The target is a late embryogenesis abundant protein from Prunus, containing an LEA-2 subgroup domain.

Target sequence: MTHPETYKVPEFNVTNAQLNRLNYTETNHTLSYNLALNITLTNPNKKILFKLTDIQVIAYHQNKRFGLVTLMDRQTLFDQNPKSSSVFNNAVIQGWKPMMFEEPVLPNADLYNIDVVIAFREKGGGLSGQVMCNLKLPLSFNGTSWNCYKTTKCSKVFYYRGS

Starting nanobody, numbered sequentially along the chain: QVQLVESGGGLVQAGGTLKLSCAASGSIDSFLGMAWYRQAPGKQRELVASIGFLDTTIYADSVKGRFTISKDNAENTLYLRMNSLKPEDTAVYYCKAQSIGSGKVEDYWGQGTQVTVSS

In silico complex, binder last:
Amino acid sequence: MTHPETYKVPEFNVTNAQLNRLNYTETNHTLSYNLALNITLTNPNKKILFKLTDIQVIAYHQNKRFGLVTLMDRQTLFDQNPKSSSVFNNAVIQGWKPMMFEEPVLPNADLYNIDVVIAFREKGGGLSGQVMCNLKLPLSFNGTSWNCYKTTKCSKVFYYRGS
Amino acid sequence: QVQLVESGGGLVQAGGTLKLSCAASGSIDSFLGMAWYRQAPGKQRELVASIGFLDTTIYADSVKGRFTISKDNAENTLYLRMNSLKPEDTAVYYCKAQSIGSGKVEDYWGQGTQVTVSS
């Protein structure tokens, strides 16, 4: 006798990350950034299909949001089959933003703490969720090979189902 | 540490309107989300409304169409506009924020503001 499958939430992994720019200009309090990510979405369920939409990736440094990228807009429905994975390659968060930091953004740090939040919705159920991926990244420069990156599993932060 | 201070509560007659404010000590643009909860005497604290990632809003069924959650990033303030108030809305209203702290999610709560709706 098999028992019914218990619902399992979407799993996200950052399988590669490259921090190409993280420059803070003290005179005008502006952060300039470029972060490239490879993200894997996995459906760990045996039979339950995910119908996901509105997948957004938000980057943080020193607990401050600095940028975002959309993997899937609200109008696109993304089906993730049971026991399968999908890859979002080269999701790039880049730009500049006025901001203030509590501690200096050191130009020559060995590793930078970058937290990434992935937010998603499921069609038809009022479900929304967020996962957080804690990254520690060196600053890369032009001409640098893609880094050897250890996959980071993202942890559930928030999971809300409407009535 | 994030500090949240609610204001705008008071006594109002049924059918009236109130606007609650929640001032934050830090930039609310960086929060993972903010919410209003309420707790009536002898009852559990319940979600009233939340505003989260990219300003996505969620409302309790009991307040849909009557209450509006909003925020002002420049003023670091969360609002709850409450229309068509009912005696059942009488409660202490609390502001909640979720922020990243030291690589983990931290919850912050205000002290609450009393809303009393007379019949």

All structures here were computed rather than measured, so every effect on binding is a prediction.

The first step, S102D, replaced a CDR3 serine that only grazed the target's N63. In the models, the mutation appeared neutral for binding. The aspartate also just grazed N63, although the binder's F53 picked up a contact with the target's R65. The new charge apparently found no partner, and the starting design remained the incumbent.

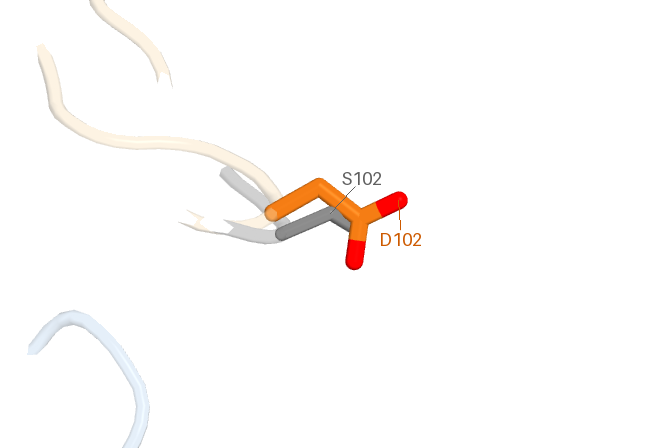
S102D, with no target residue near enough to draw; close-ups show the old side chain in gray, the new one in orange and target residues in blue. These views use one predicted model apiece and draw its polar contacts as dashes; the text goes by what most predictions agree on, which may be fewer bonds.

I58F changed a CDR2 isoleucine that rested against the target's Y160. With phenylalanine there, the binder's grip was predicted to stay about the same. The ring kept Y160 and reached the target's R161, while the binder's L32 and Q98 met the target's V157 and F158, respectively. Extra contacts evidently need not add up to an advantage, and the mutation was set aside.

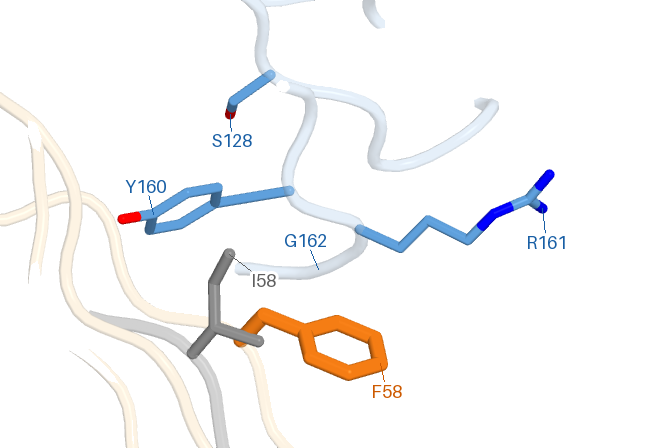
I58F beside the target's S128, Y160, R161 and G162.

I58R put a charged side chain in place of the same isoleucine against the target's Y160. This variant was predicted to bind about as strongly as the incumbent. Arginine still lay on Y160, probably because its long aliphatic stem can stand in for a hydrophobic residue. The position seemed tolerant, and isoleucine stayed.

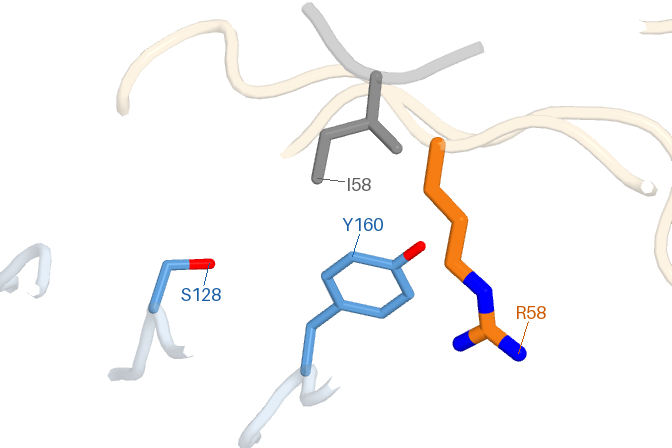
I58R beside the target's S128 and Y160.

S30D altered a CDR1 serine that hydrogen-bonded to the backbone of the target's R65. The computed outcome was an improvement in binding. Aspartate preserved that bond, packed against the target's K64 and formed a salt bridge with it, while the binder's D29 gave up its bridge to R65. An acid likely suited this basic stretch because it could pair with the lysine while still doing the serine's job. S30D became the incumbent.

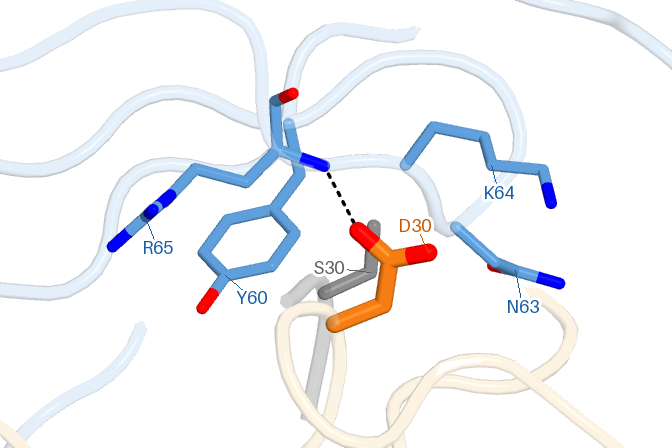
S30D with the target's Y60, N63, K64 and R65.

D29G removed the neighboring CDR1 side chain, which by then only brushed the target's R65. Against the incumbent, it was predicted to lose heavily on binding. The models could no longer place the binder with confidence. So faint a contact does not explain the loss; perhaps glycine made the loop too flexible, or the negative charge mattered at a distance. D29 was retained.

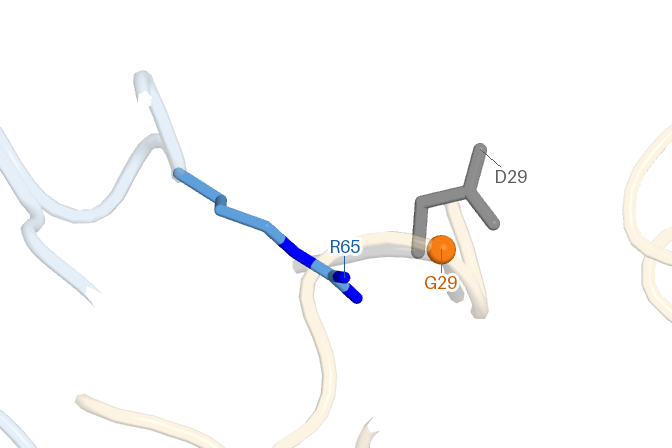
D29G near the target's R65.

G101R added a side chain at a CDR3 glycine that had scarcely met the target's N63. In the models, it appeared to boost binding greatly. Arginine formed a salt bridge with the target's E103, and the binder's L54 gained packing against the target's D54, A119 and F120. Backbone hydrogen bonds from the binder's I100 and G103 to the target's N63 and N134 disappeared. Such widespread changes suggest that replacing the flexible glycine resettled the binder, so the bridge need not have been the cause. G101R was carried forward.

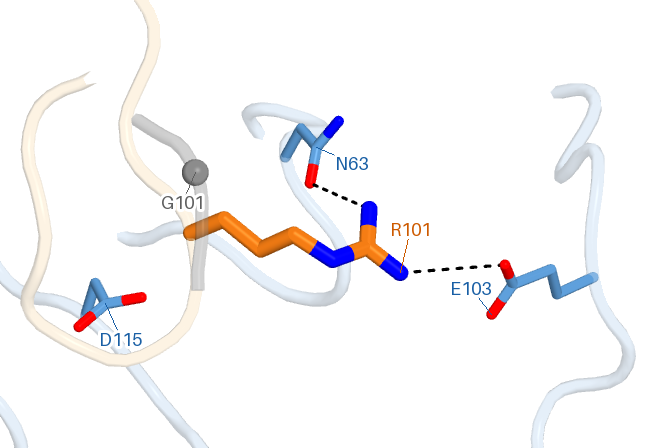
G101R with the target's N63, E103 and D115.

L54Y changed a CDR2 leucine that now nestled against the target's D54, Q56, A119, F120 and R121, with a backbone hydrogen bond to R121. With tyrosine present, the binder's hold was expected to loosen. The ring only skimmed the target's Q56, L68 and R74, and the binder's F53 lost a backbone hydrogen bond to the target's Q130. The site may not have accommodated a long side chain with a polar tip. The mutation was dropped.

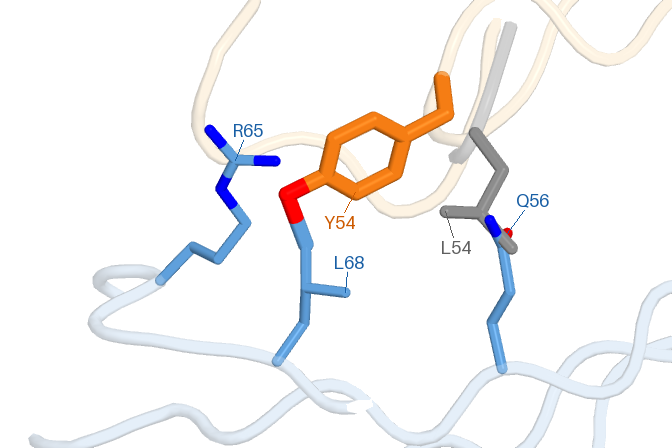
L54Y with the target's Q56, R65 and L68, the old binder laid onto the new pose.

I100W enlarged a CDR3 isoleucine seated on the target's Y60, D115 and M132. The variant was predicted to bind far less strongly than the incumbent. Tryptophan kept D115 and M132 but traded Y60 for N134. The binder's L32 also left Y60, its R101 switched from the target's E103 to E102, and its S102 lost a backbone hydrogen bond to D115. The indole was probably the wrong size and shape for this spot, and isoleucine stayed.

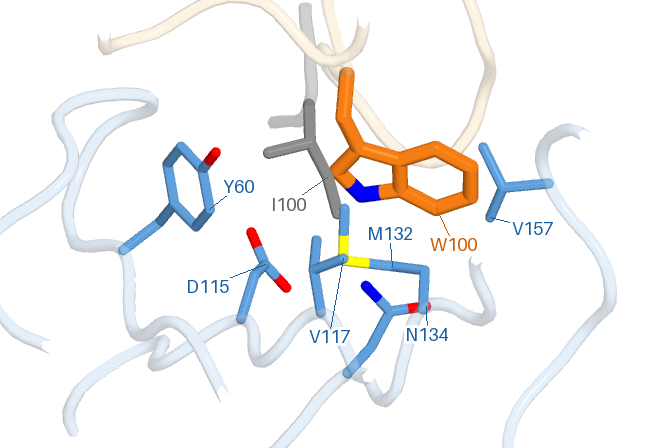
I100W among the target's Y60, D115, V117, M132, N134 and V157.

L54F returned to the CDR2 leucine lying against the target's D54, Q56, A119, F120 and R121. The predicted result was a gain in binding. Phenylalanine kept all that packing, and the binder's I58 reached the target's F158. This came despite the loss of hydrogen bonds from the binder's residues 54 and 56 to R121 and from its F53 to the target's Q130, along with the contact between its T56 and the target's Y160. The ring likely filled the site better than leucine, and the contrast with tyrosine points to the hydroxyl as the earlier problem. L54F joined the incumbent.

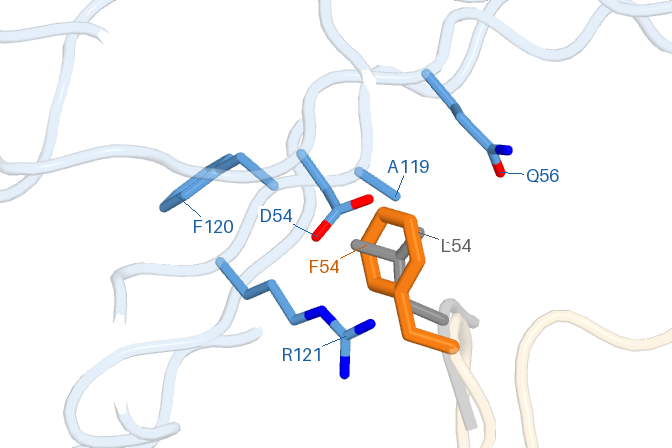
L54F with the target's D54, Q56, A119, F120 and R121.

G103Y replaced a CDR3 glycine whose backbone hydrogen-bonded to the target's D115. Compared with the incumbent, it was predicted to fall far behind on binding. Tyrosine made only glancing contact with the target's M132 and N134, and neither it nor the binder's S102 kept a backbone bond to D115. The loop may need glycine's small size or unusual backbone angles to approach that aspartate. Glycine was kept.

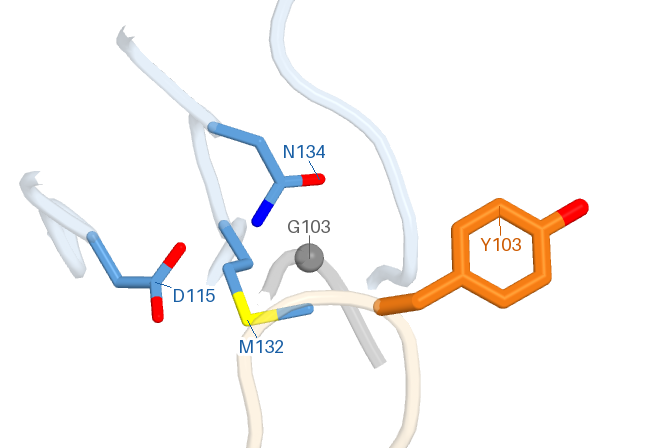
G103Y near the target's D115, M132 and N134.

R101N swapped out the CDR3 arginine, which in the current incumbent only grazed the target's N63, E103 and D115. In the models, binding appeared essentially unchanged. Asparagine settled against the target's Q62 and N63. Since a neutral residue served about as well, the earlier gain probably owed more to replacing glycine than to positive charge. Arginine remained.

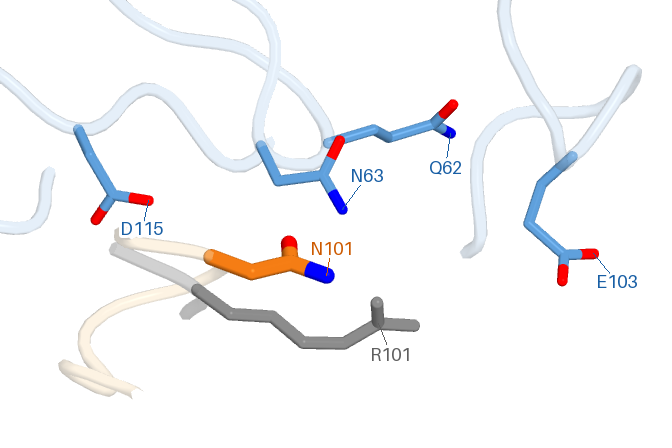
R101N with the target's Q62, N63, E103 and D115.

I100L exchanged the CDR3 isoleucine on the target's Y60, D115 and M132 for its isomer. With leucine in place, the grip was predicted to weaken. Leucine kept those partners and added packing and a backbone hydrogen bond with the target's N63. New backbone bonds also joined the binder's L32 and G103 to the target's Q130 and N134, but those from its S102 and G103 to D115 vanished. Isoleucine's branching close to the backbone may have helped set the loop's shape, and it was retained.

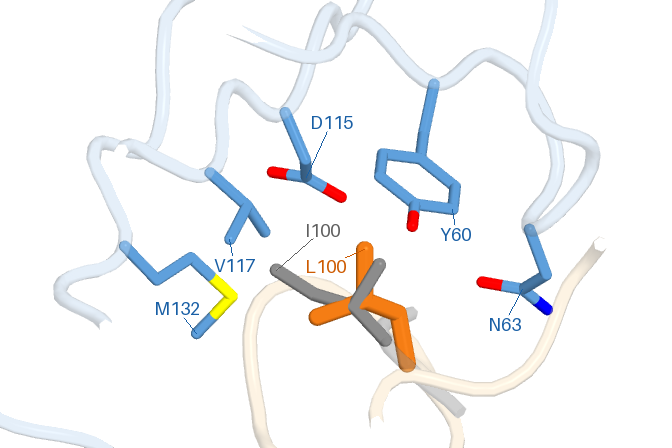
I100L among the target's Y60, N63, D115, V117 and M132.

V105D introduced an acid where a CDR3 valine leaned on the target's V157. This variant was expected to bind more weakly than the incumbent. Aspartate found no lasting partner, the binder's L32 slid from the target's Y60 to V117, and the binder's S102 and G103 let go of the target's D115. A charge was likely a poor match for a hydrophobic contact, and the mutation was discarded.

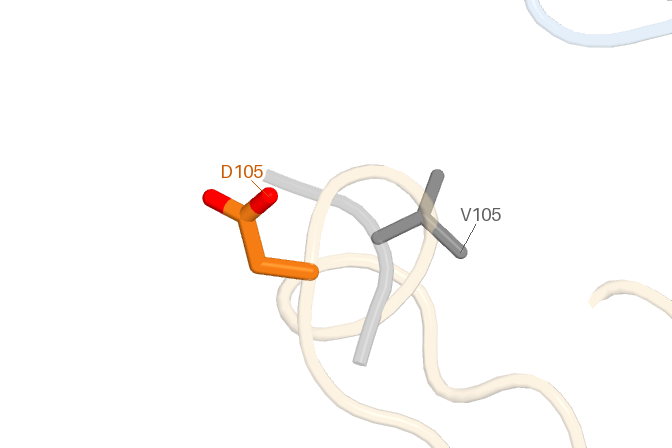
V105D, with the old binder laid onto the new pose and no target residue near enough to draw.

G103N placed a small polar residue at the CDR3 glycine whose backbone bonded to the target's D115. The computed outcome was a loss of binding, milder than with tyrosine. Asparagine hydrogen-bonded to D115 and engaged the target's N134 through packing and a backbone bond, yet the binder's S102 again lost D115. Even a modest side chain seemed to disturb the loop, so glycine stayed.

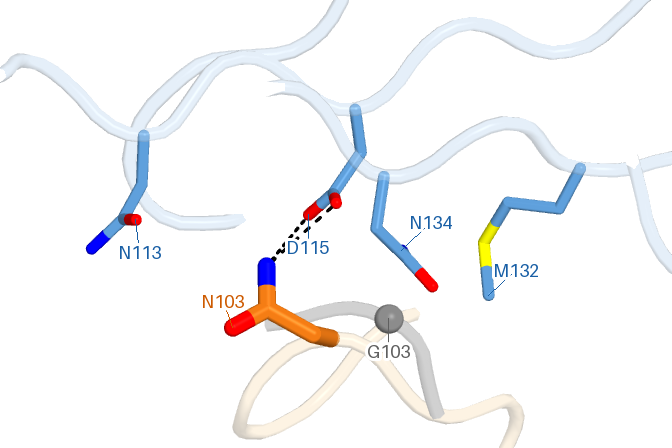
G103N with the target's N113, D115, M132 and N134.

S99W enlarged a CDR3 serine that lay just within reach of the target's N63. Against the incumbent, it was predicted to lose on binding. Tryptophan did pack against N63, but the binder's S102 and G103 lost their backbone bonds to the target's D115, with G103 turning to the target's N134. The bulk probably displaced the loop, and the mutation was not kept.

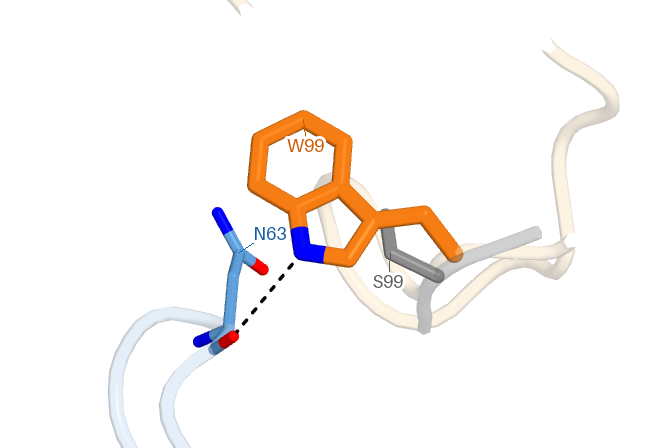
S99W beside the target's N63.

F53W changed a CDR2 phenylalanine that covered the target's I58, V117, A119 and Q130. In the models, it appeared to leave binding about level. Tryptophan exchanged V117 for the target's R65 and hydrogen-bonded to its Q56, while the binder's L32 and I100 gained backbone bonds to the target's Q130 and N63. The patch seemed roomy enough for a larger ring without rewarding it, and the incumbent stood.

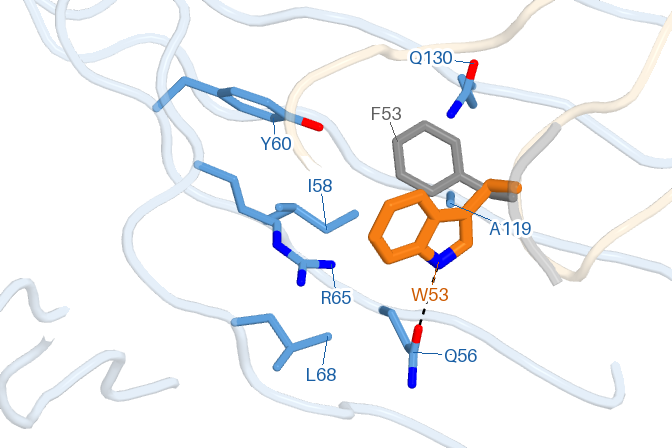
F53W with the target's Q56, I58, Y60, R65, L68, A119 and Q130.

F53Y added a hydroxyl to that same ring on the target's I58, V117, A119 and Q130. With tyrosine there, the grip was predicted to hold roughly steady. It too hydrogen-bonded to the target's Q56 and left V117, and the binder's I58 lost the target's F158. The aromatic packing common to these variants probably mattered more than the added bond. Phenylalanine stayed.

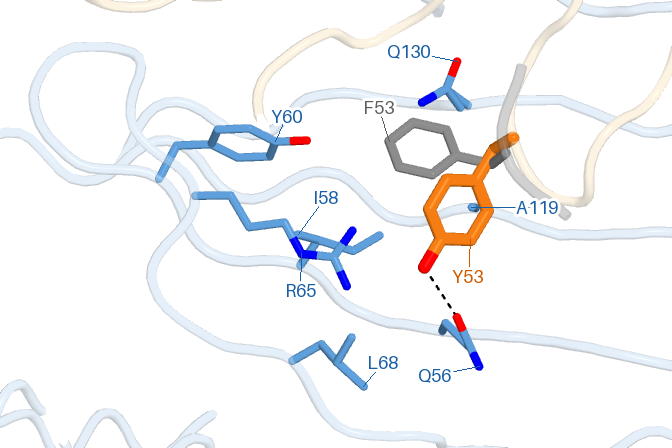
F53Y with the target's Q56, I58, Y60, R65, L68, A119 and Q130.

The best design overall carried S30D/L54F/G101R. It had a confidently modeled interface and was predicted to bind far better than the starting nanobody.

Final sequence: QVQLVESGGGLVQAGGTLKLSCAASGSIDDFLGMAWYRQAPGKQRELVASIGFFDTTIYADSVKGRFTISKDNAENTLYLRMNSLKPEDTAVYYCKAQSIRSGKVEDYWGQGTQVTVSS

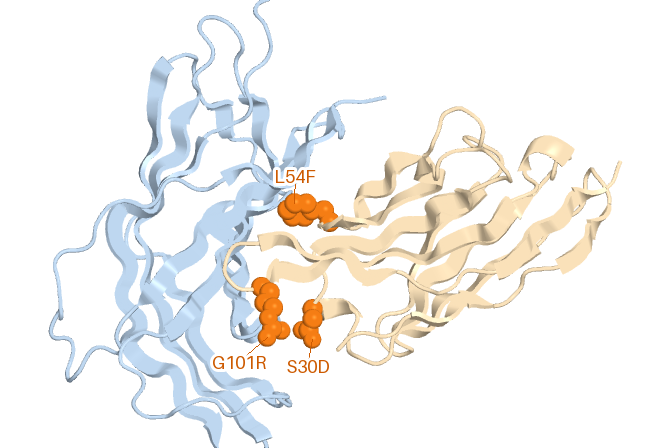
The whole final complex, with the target in pale blue, the binder in pale orange and the side chains that differ from the start as orange spheres.

For this target, the predictions favor a binder that lays hydrophobic side chains across the strands and adds well-placed polar contacts. In CDR1, they favor aspartate at 30, facing the target's K64 and R65, and keeping D29 and L32, the latter resting on the target's Y60. In CDR2, they favor phenylalanine at 54 against the target's D54, Q56 and A119 to R121. Any of the aromatic rings tried served at binder position 53, over the target's I58, A119 and Q130, and binder position 58 accepted varied side chains against the target's Y160.

In CDR3, the predictions favor isoleucine at 100 on the target's Y60, D115 and M132, arginine or asparagine rather than glycine at 101, glycine at 103, and valine at 105 against the target's V157. They also favor preserving the backbone bonds from the binder's S102 and G103 to the target's D115, since the S102 bond was lost in every CDR3 variant predicted to bind worse. They argue against glycine at binder position 29, tyrosine at 54, tryptophan at 99, tryptophan or leucine at 100, a side chain at 103 and an acid at 105.